The target is a TusE/DsrC/DsvC family sulfur relay protein from Desulfococcus: MATIEFKGKEFDVDEDGFITDYKQWNQEWVEYVKEQEGIDELTDEHHLVVKVLQEYYEKNGIAPMVRVLSKLTKMKLKHIYELFPSGPGKGACKMAGLPKPTGCV

The starting binder is an antibody Fv: VH: QVQLVQSEAEVKKPGSSVKVSCKASGGTFRRSVTSWVRQAPGQGLEWMGGIVEFIDKANYAQKFQGRVTITADKSTSTAYMELSSLRSEDTAVYYCARQSPGESELEGLALGYWGQGTLVTVSS VL: DIQMTQSPSSLSASVGDRVTITCRASQSIDDFVNWYQQKPGKAPKLLIYAADNLASGVPSRFSGSGSGTDFTLTISSLQPEDFATYYCQQGLELPWTFGQGTKVEIK

This is the structural model for those sequences.
Amino acid sequence: MATIEFKGKEFDVDEDGFITDYKQWNQEWVEYVKEQEGIDELTDEHHLVVKVLQEYYEKNGIAPMVRVLSKLTKMKLKHIYELFPSGPGKGACKMAGLPKPTGCV
Amino acid sequence: QVQLVQSEAEVKKPGSSVKVSCKASGGTFRRSVTSWVRQAPGQGLEWMGGIVEFIDKANYAQKFQGRVTITADKSTSTAYMELSSLRSEDTAVYYCARQSPGESELEGLALGYWGQGTLVTVSS
Amino acid sequence: DIQMTQSPSSLSASVGDRVTITCRASQSIDDFVNWYQQKPGKAPKLLIYAADNLASGVPSRFSGSGSGTDFTLTISSLQPEDFATYYCQQGLELPWTFGQGTKVEIK
Repeated sequence: MATIEFKGKEFDVDEDGFITDYKQWNQEWVEYVKEQEGIDELTDEHHLVVKVLQEYYEKNGIAPMVRVLSKLTKMKLKHIYELFPSGPGKGACKMAGLPKPTGCV
Repeated sequence: QVQLVQSEAEVKKPGSSVKVSCKASGGTFRRSVTSWVRQAPGQGLEWMGGIVEFIDKANYAQKFQGRVTITADKSTSTAYMELSSLRSEDTAVYYCARQSPGESELEGLALGYWGQGTLVTVSS
Repeated sequence: DIQMTQSPSSLSASVGDRVTITCRASQSIDDFVNWYQQKPGKAPKLLIYAADNLASGVPSRFSGSGSGTDFTLTISSLQPEDFATYYCQQGLELPWTFGQGTKVEIK
């Protein structure tokens, strides 16, 4: 358990760098993860993936599997990896402030 | 390894409310989703709603919207379901059920752990 | 809401019989079907998740199959402890919905 400070905001994270208190999620967290992923600029597609992940989690209590995420976003899996180099779990879920997915890595 | 223990059976009058508790042990909080499923005598299973504890978000079946409130207390690992404006047709066994954090995301969509059930009887 | 229709509503079988229970969804749910066993006075118990995955501790005589709208639960050789009611459930979208149940009785 650690605390990250970025642009005047604090975030509590686990040993893998995932936020542990969802109330702390904000745009500074999104920017922090963008920099960690080496993403030059966030596009509308990046924001859509994050929004879809959050909305799905709010209903189901888990992140969607990649085939479900692909269907909901209307994006092929390859394109999602182009948007998030660390993939939908370690990249996109982390940016969305969701817990590290169990059983996928 | 997750064990869910529910509060004792209750007898209630029409128009009153009931609050059933569900205490969990051995689970992980970050993936805890607690659902409430009821079963009227001789009938099948009916999902009422559930709470995603990580984000403190409850979802309800439309049939129960406005009468059911589902909450959780992370400090005591206890979820609650409160059903108001009770009627005789609300007589049922009320189960809490928890999604498995399992080794698979697919298993995490199933209700892997169940409490023993709480009989709520609504009679005049 | 996604409706789940089970068939049959009940059946009588002998120990050692092969039992098949079917479940039909009102729309495609891919493989997002779970199966539960419930004995009288007891809570349901998860048997199969995601159509064909055996839950931990469930005997290998239980199996599931199907995709899309049509799913089956099979008990290859019925045992005395398998006399119970079985429910399918869709886990694709809220509200979670169950089939009406299939009661398996001793012949």

The site centers on the target's helix residues Y56 to N60 and the following loop, G61 to M65, flanked by T20, Y22 and P99. Residues are numbered sequentially along each chain, without an antibody numbering scheme. All structures and binding effects here are computed, and only experiments could confirm them.

Each candidate is built on the baseline, the best design so far. The first carries heavy-chain N59K, replacing a CDR-H2 asparagine that hydrogen-bonds to the backbone of target E58. With N59K applied, predicted binding is greatly reduced. No reliable pose emerges, perhaps because the longer, charged lysine cannot reproduce the amide's short-range bond.

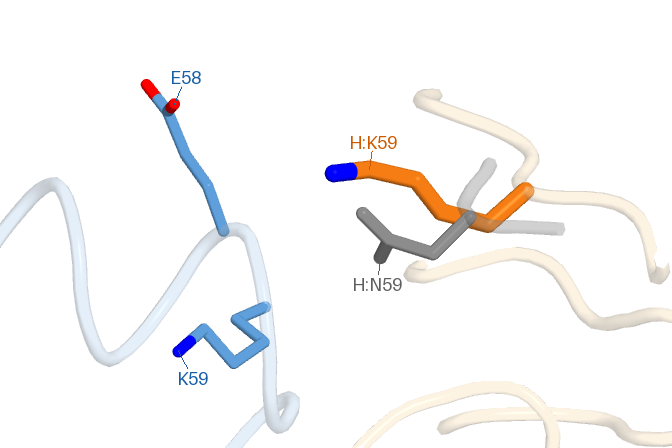
Heavy-chain N59K near target E58 and K59, with the old side chain gray, the new one orange and target residues blue. Only one of the repeated predictions is pictured each time, with dashes for its possible hydrogen bonds; some don't hold up in repeat predictions, and the text doesn't count them.

Next come heavy-chain R30Y and light-chain W96G. The CDR-H1 arginine forms a salt bridge with target D14, and the CDR-L3 tryptophan grazes target N60. Predicted affinity is diminished versus the baseline. The tyrosine only brushes target T20, the glycine makes no lasting contact, and heavy-chain Q99 loses its bond to the target's N60 backbone. The light chain gains a salt bridge from E93 to target K59, but this apparently cannot offset the losses.

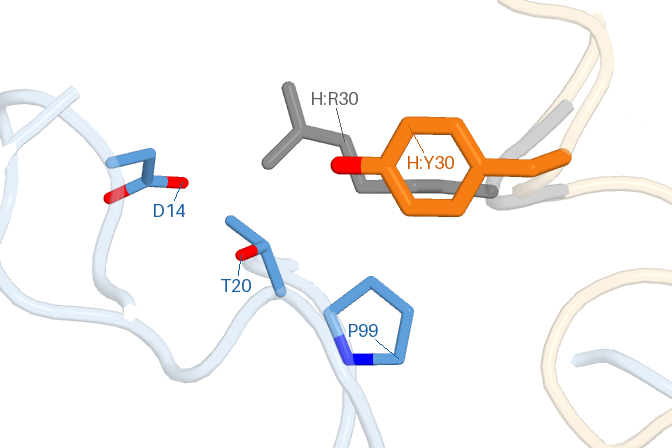
Heavy-chain R30Y with target D14, T20 and P99.

Heavy-chain S104F changes a CDR-H3 serine that has no consistent contact with the target. Modelled affinity stays about where it was. The phenylalanine finds no partner either, which probably explains the indifference, and the serine is kept.

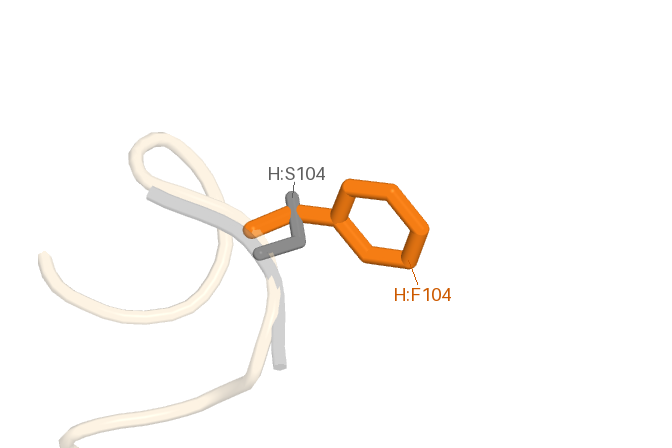
Heavy-chain S104F, with no target residue close enough to draw.

Heavy-chain I55V and L109R arrive together. The CDR-H2 isoleucine rests against target Y22, Y57 and E58, and the CDR-H3 leucine against target N60 and I62. This variant is predicted to bind more tightly than the baseline, and both substitutions carry forward. Valine keeps all three neighbors, while arginine hydrogen-bonds to target Y56 and N60, and heavy-chain E105 also picks up a bond to Y56. That polar network is a plausible source of the gain, though neither substitution is tested alone.

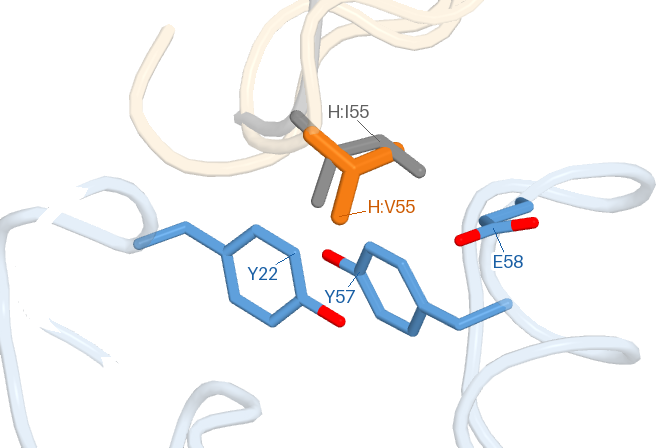
Heavy-chain I55V with target Y22, Y57 and E58.

The next candidate pairs heavy-chain V52F with light-chain L94Q. The CDR-H2 valine sits against target Y57 and G61, and the CDR-L3 leucine lies along target K59. According to the prediction, it binds far worse than the baseline, with no dependable pose. A ring may be too big so close to the target's backbone at G61, or glutamine may be a poor partner for the lysine's hydrocarbon stem.

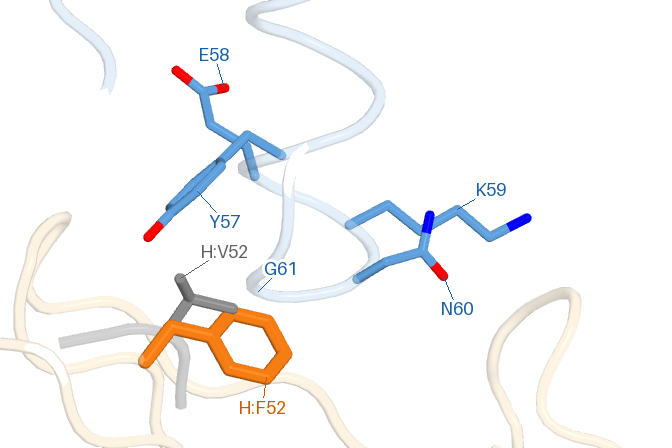
Heavy-chain V52F beside the target's Y57 to G61 stretch.

Heavy-chain V55P and light-chain L94I alter the valine touching target Y22, Y57 and E58, and the leucine touching target K59. Given these substitutions, the binder will likely bind much worse. The model cannot place it with confidence. Proline may distort CDR-H2, and isoleucine's branch near the backbone may fit CDR-L3 poorly.

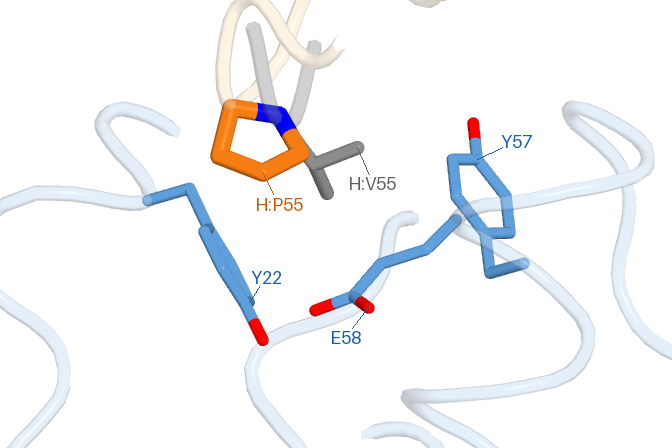
Heavy-chain V55P laid onto the earlier design's pose, with target Y22, Y57 and E58.

Heavy-chain V55F changes only that valine, in its patch of target Y22, Y57 and E58. With V55F applied, binding is presumably much reduced. The phenylalanine keeps those neighbors and adds target L98, while heavy-chain F54 reaches target G97. The extra contacts do not explain the result, though the ring could be straining a spot suited to something smaller.

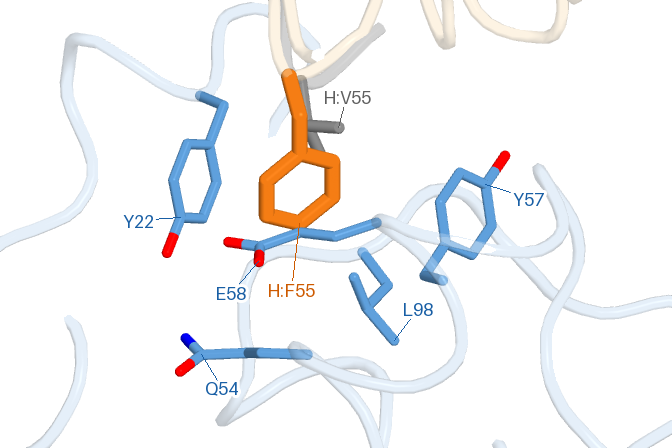
Heavy-chain V55F with target Y22, Q54, Y57, E58 and L98.

Heavy-chain N59G removes the side chain that bonds to the target's E58 backbone. Computed affinity drops below the baseline's. Glycine makes no stable contact, and heavy-chain Q99 and R109 both lose their bonds to target N60. The asparagine may therefore help align more of the interface than it touches.

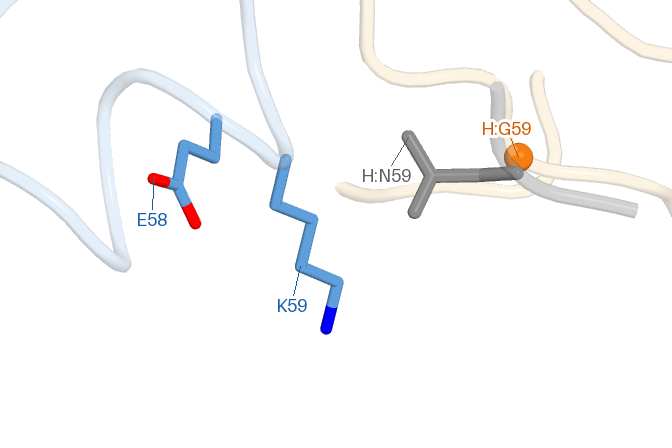
Heavy-chain N59G with target E58 and K59.

Heavy-chain V33I enlarges a CDR-H1 valine resting on target G61, while heavy-chain R109L swaps out the arginine bonded to target Y56 and N60. Predicted affinity falls sharply, and no trustworthy pose is found. Leucine cannot make the arginine's bonds, but the starting design docked with it, so crowding by isoleucine at G61 may also contribute.

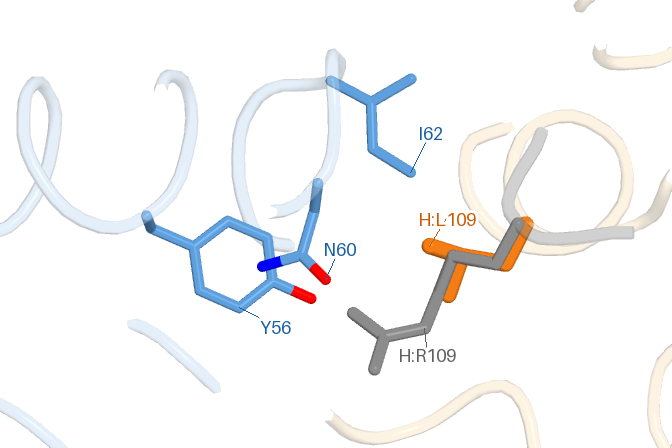
Heavy-chain R109L with target Y56, N60 and I62.

Heavy-chain E105Y replaces a CDR-H3 glutamate that hydrogen-bonds to target Y56 and the M65 backbone, and lies against Y56, I62, P64 and M65. The modelled complex is tighter than the baseline's, so E105Y carries forward. Tyrosine keeps a bond to Y56 and the packing against I62, P64 and M65, although the backbone bond goes and heavy-chain L106 lets go of M65. An aromatic ring probably suits this largely nonpolar surface better than a charged carboxylate does.

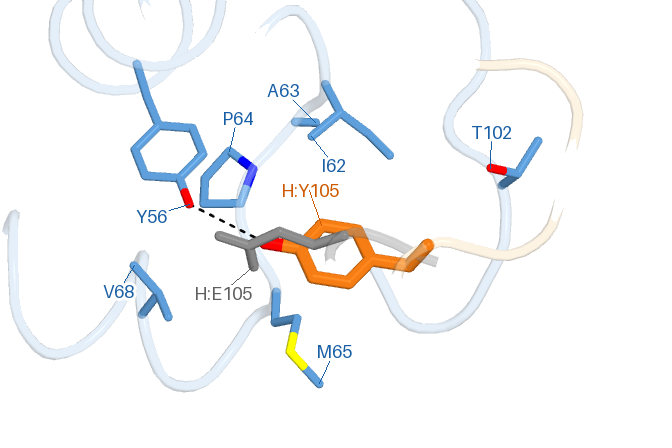
Heavy-chain E105Y with target Y56, I62 to M65, V68 and T102.

Heavy-chain N59S and G102A change the asparagine bonded to the target's E58 backbone and a CDR-H3 glycine that skims target T102. The prediction has this variant binding far worse than the baseline. Serine merely grazes target E58 and K59, and alanine still only skims T102. Serine seems too short to make the bond, though alanine might also restrict the loop.

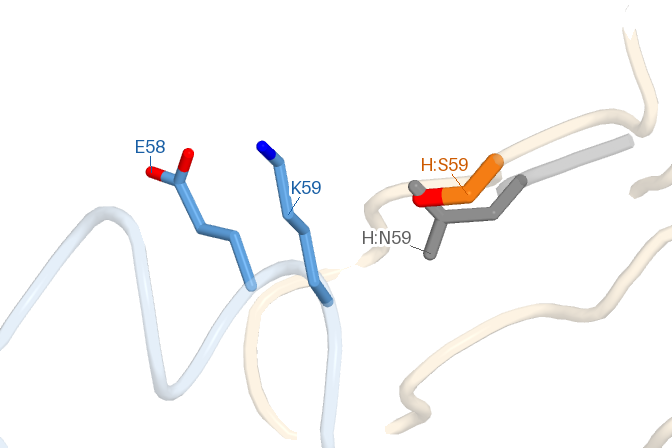
Heavy-chain N59S with target E58 and K59.

Heavy-chain V55Q comes with light-chain F32N. The valine contacts target Y22, Y57 and E58, whereas the CDR-L1 phenylalanine has no regular target partner. If the binder is given this pair, it is expected to bind much worse. It has no convincing pose. A longer, polar glutamine may sit badly against the two tyrosines, but an indirect effect of F32N cannot be excluded.

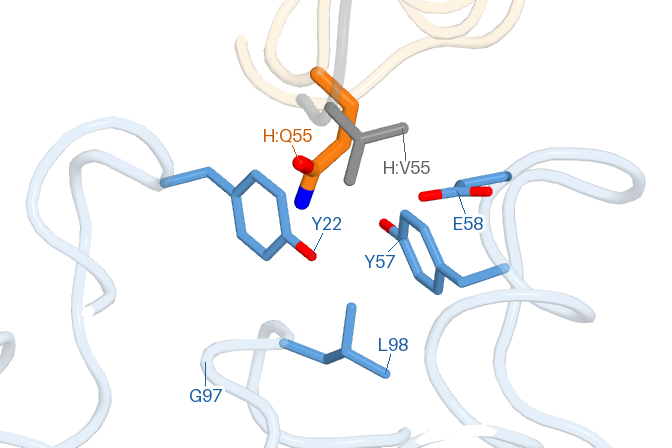
Heavy-chain V55Q laid onto the earlier design's pose, with target Y22, Y57, E58, G97 and L98.

Heavy-chain N59G and Y105L replace the asparagine bonded to target E58 and the tyrosine that bonds to target Y56 and covers I62, P64 and M65. With both applied, predicted binding is severely reduced, and the pose is uncertain. N59G was unfavorable alone on an earlier baseline, and leucine's lack of a hydroxyl for Y56 may compound the loss.

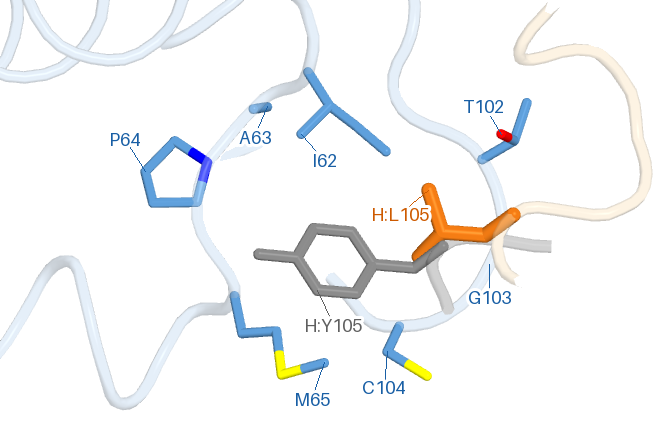
Heavy-chain Y105L with target I62 to M65 and T102 to C104.

Heavy-chain V52L and P101H modify the valine against target Y57 and G61, and a CDR-H3 proline just touching G61. Computed affinity is greatly diminished versus the baseline, with no reliable placement. Both substitutions add bulk near a target glycine, where the close approach may leave little room. Losing the proline could also reshape CDR-H3.

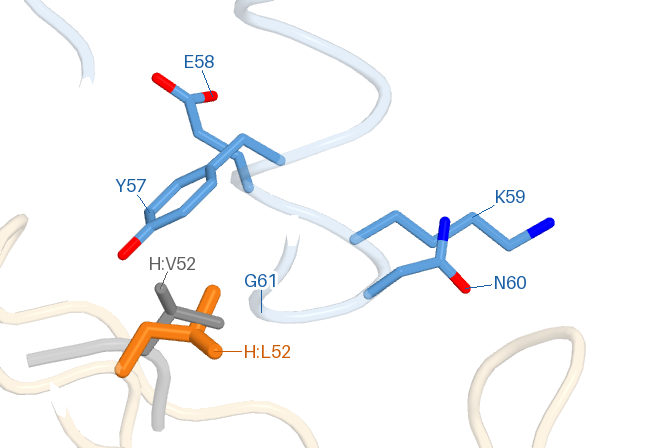
Heavy-chain V52L beside the target's Y57 to G61 stretch.

Heavy-chain Q99S and light-chain F32Q change the CDR-H3 glutamine bonded to the target's N60 backbone and the phenylalanine with no regular target contact. Modelled affinity falls. Neither new residue holds on to the target. The simplest reading is that serine cannot reach N60, although F32Q may share the responsibility.

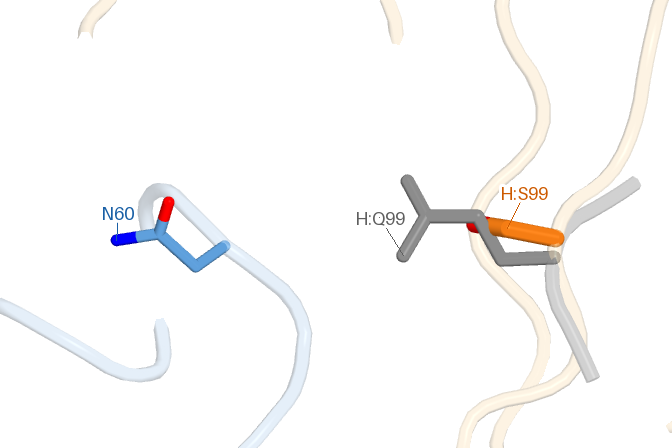
Heavy-chain Q99S with target N60.

Heavy-chain F54R replaces the CDR-H2 phenylalanine nestled among target T20, Y22, Y57, L98 and P99. The variant is predicted to bind far less tightly than the baseline. Arginine hydrogen-bonds to the target's backbone at I19 and G97 and still touches Y57, L98 and P99, but loses T20 and Y22. The new bonds probably cannot repay the cost of removing a ring and putting a charge in a mostly hydrophobic pocket.

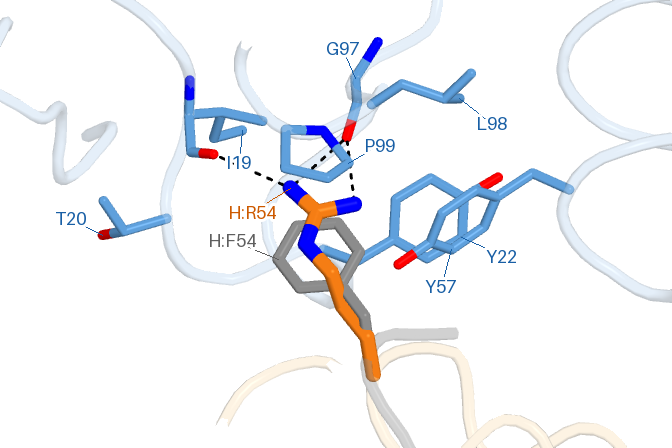
Heavy-chain F54R with target I19, T20, Y22, Y57 and G97 to P99.

The best design overall carries heavy-chain I55V, E105Y and L109R, with the light chain unchanged. It has a confidently modelled interface and is predicted to bind far better than the starting antibody: VH: QVQLVQSEAEVKKPGSSVKVSCKASGGTFRRSVTSWVRQAPGQGLEWMGGIVEFVDKANYAQKFQGRVTITADKSTSTAYMELSSLRSEDTAVYYCARQSPGESYLEGRALGYWGQGTLVTVSS VL: DIQMTQSPSSLSASVGDRVTITCRASQSIDDFVNWYQQKPGKAPKLLIYAADNLASGVPSRFSGSGSGTDFTLTISSLQPEDFATYYCQQGLELPWTFGQGTKVEIK

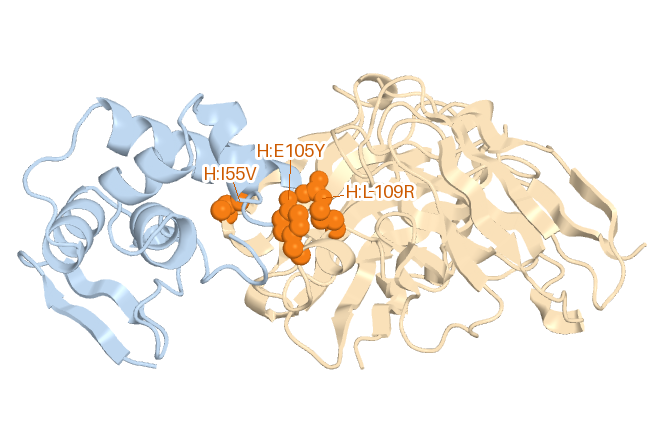
The final complex, with the target pale blue, the binder pale orange and side chains that differ from the start as orange spheres.

Against this target, the predictions favor an interface carried mainly by the heavy chain. They favor an aromatic ring at heavy-chain 54 for the pocket around target Y22, Y57 and P99, with a compact aliphatic residue at 55. At heavy-chain 105, tyrosine suits the surface of target I62, P64 and M65 while bonding to Y56. Heavy-chain N59 and Q99 supply amides that reach the target's backbone at E58 and N60, and R109 bonds to target Y56 and N60. On evidence from paired substitutions only, small valines at heavy-chain 33 and 52 suit target G61, and light-chain L94 suits target K59.

The predictions argue against arginine at heavy-chain 54, a bulky ring at 55 and replacing the asparagine at 59. More tentatively, they disfavor proline or glutamine at heavy-chain 55, a shorter side chain at 99 and extra bulk near target G61. Matching the size and chemistry of each patch appears to matter more than adding contacts.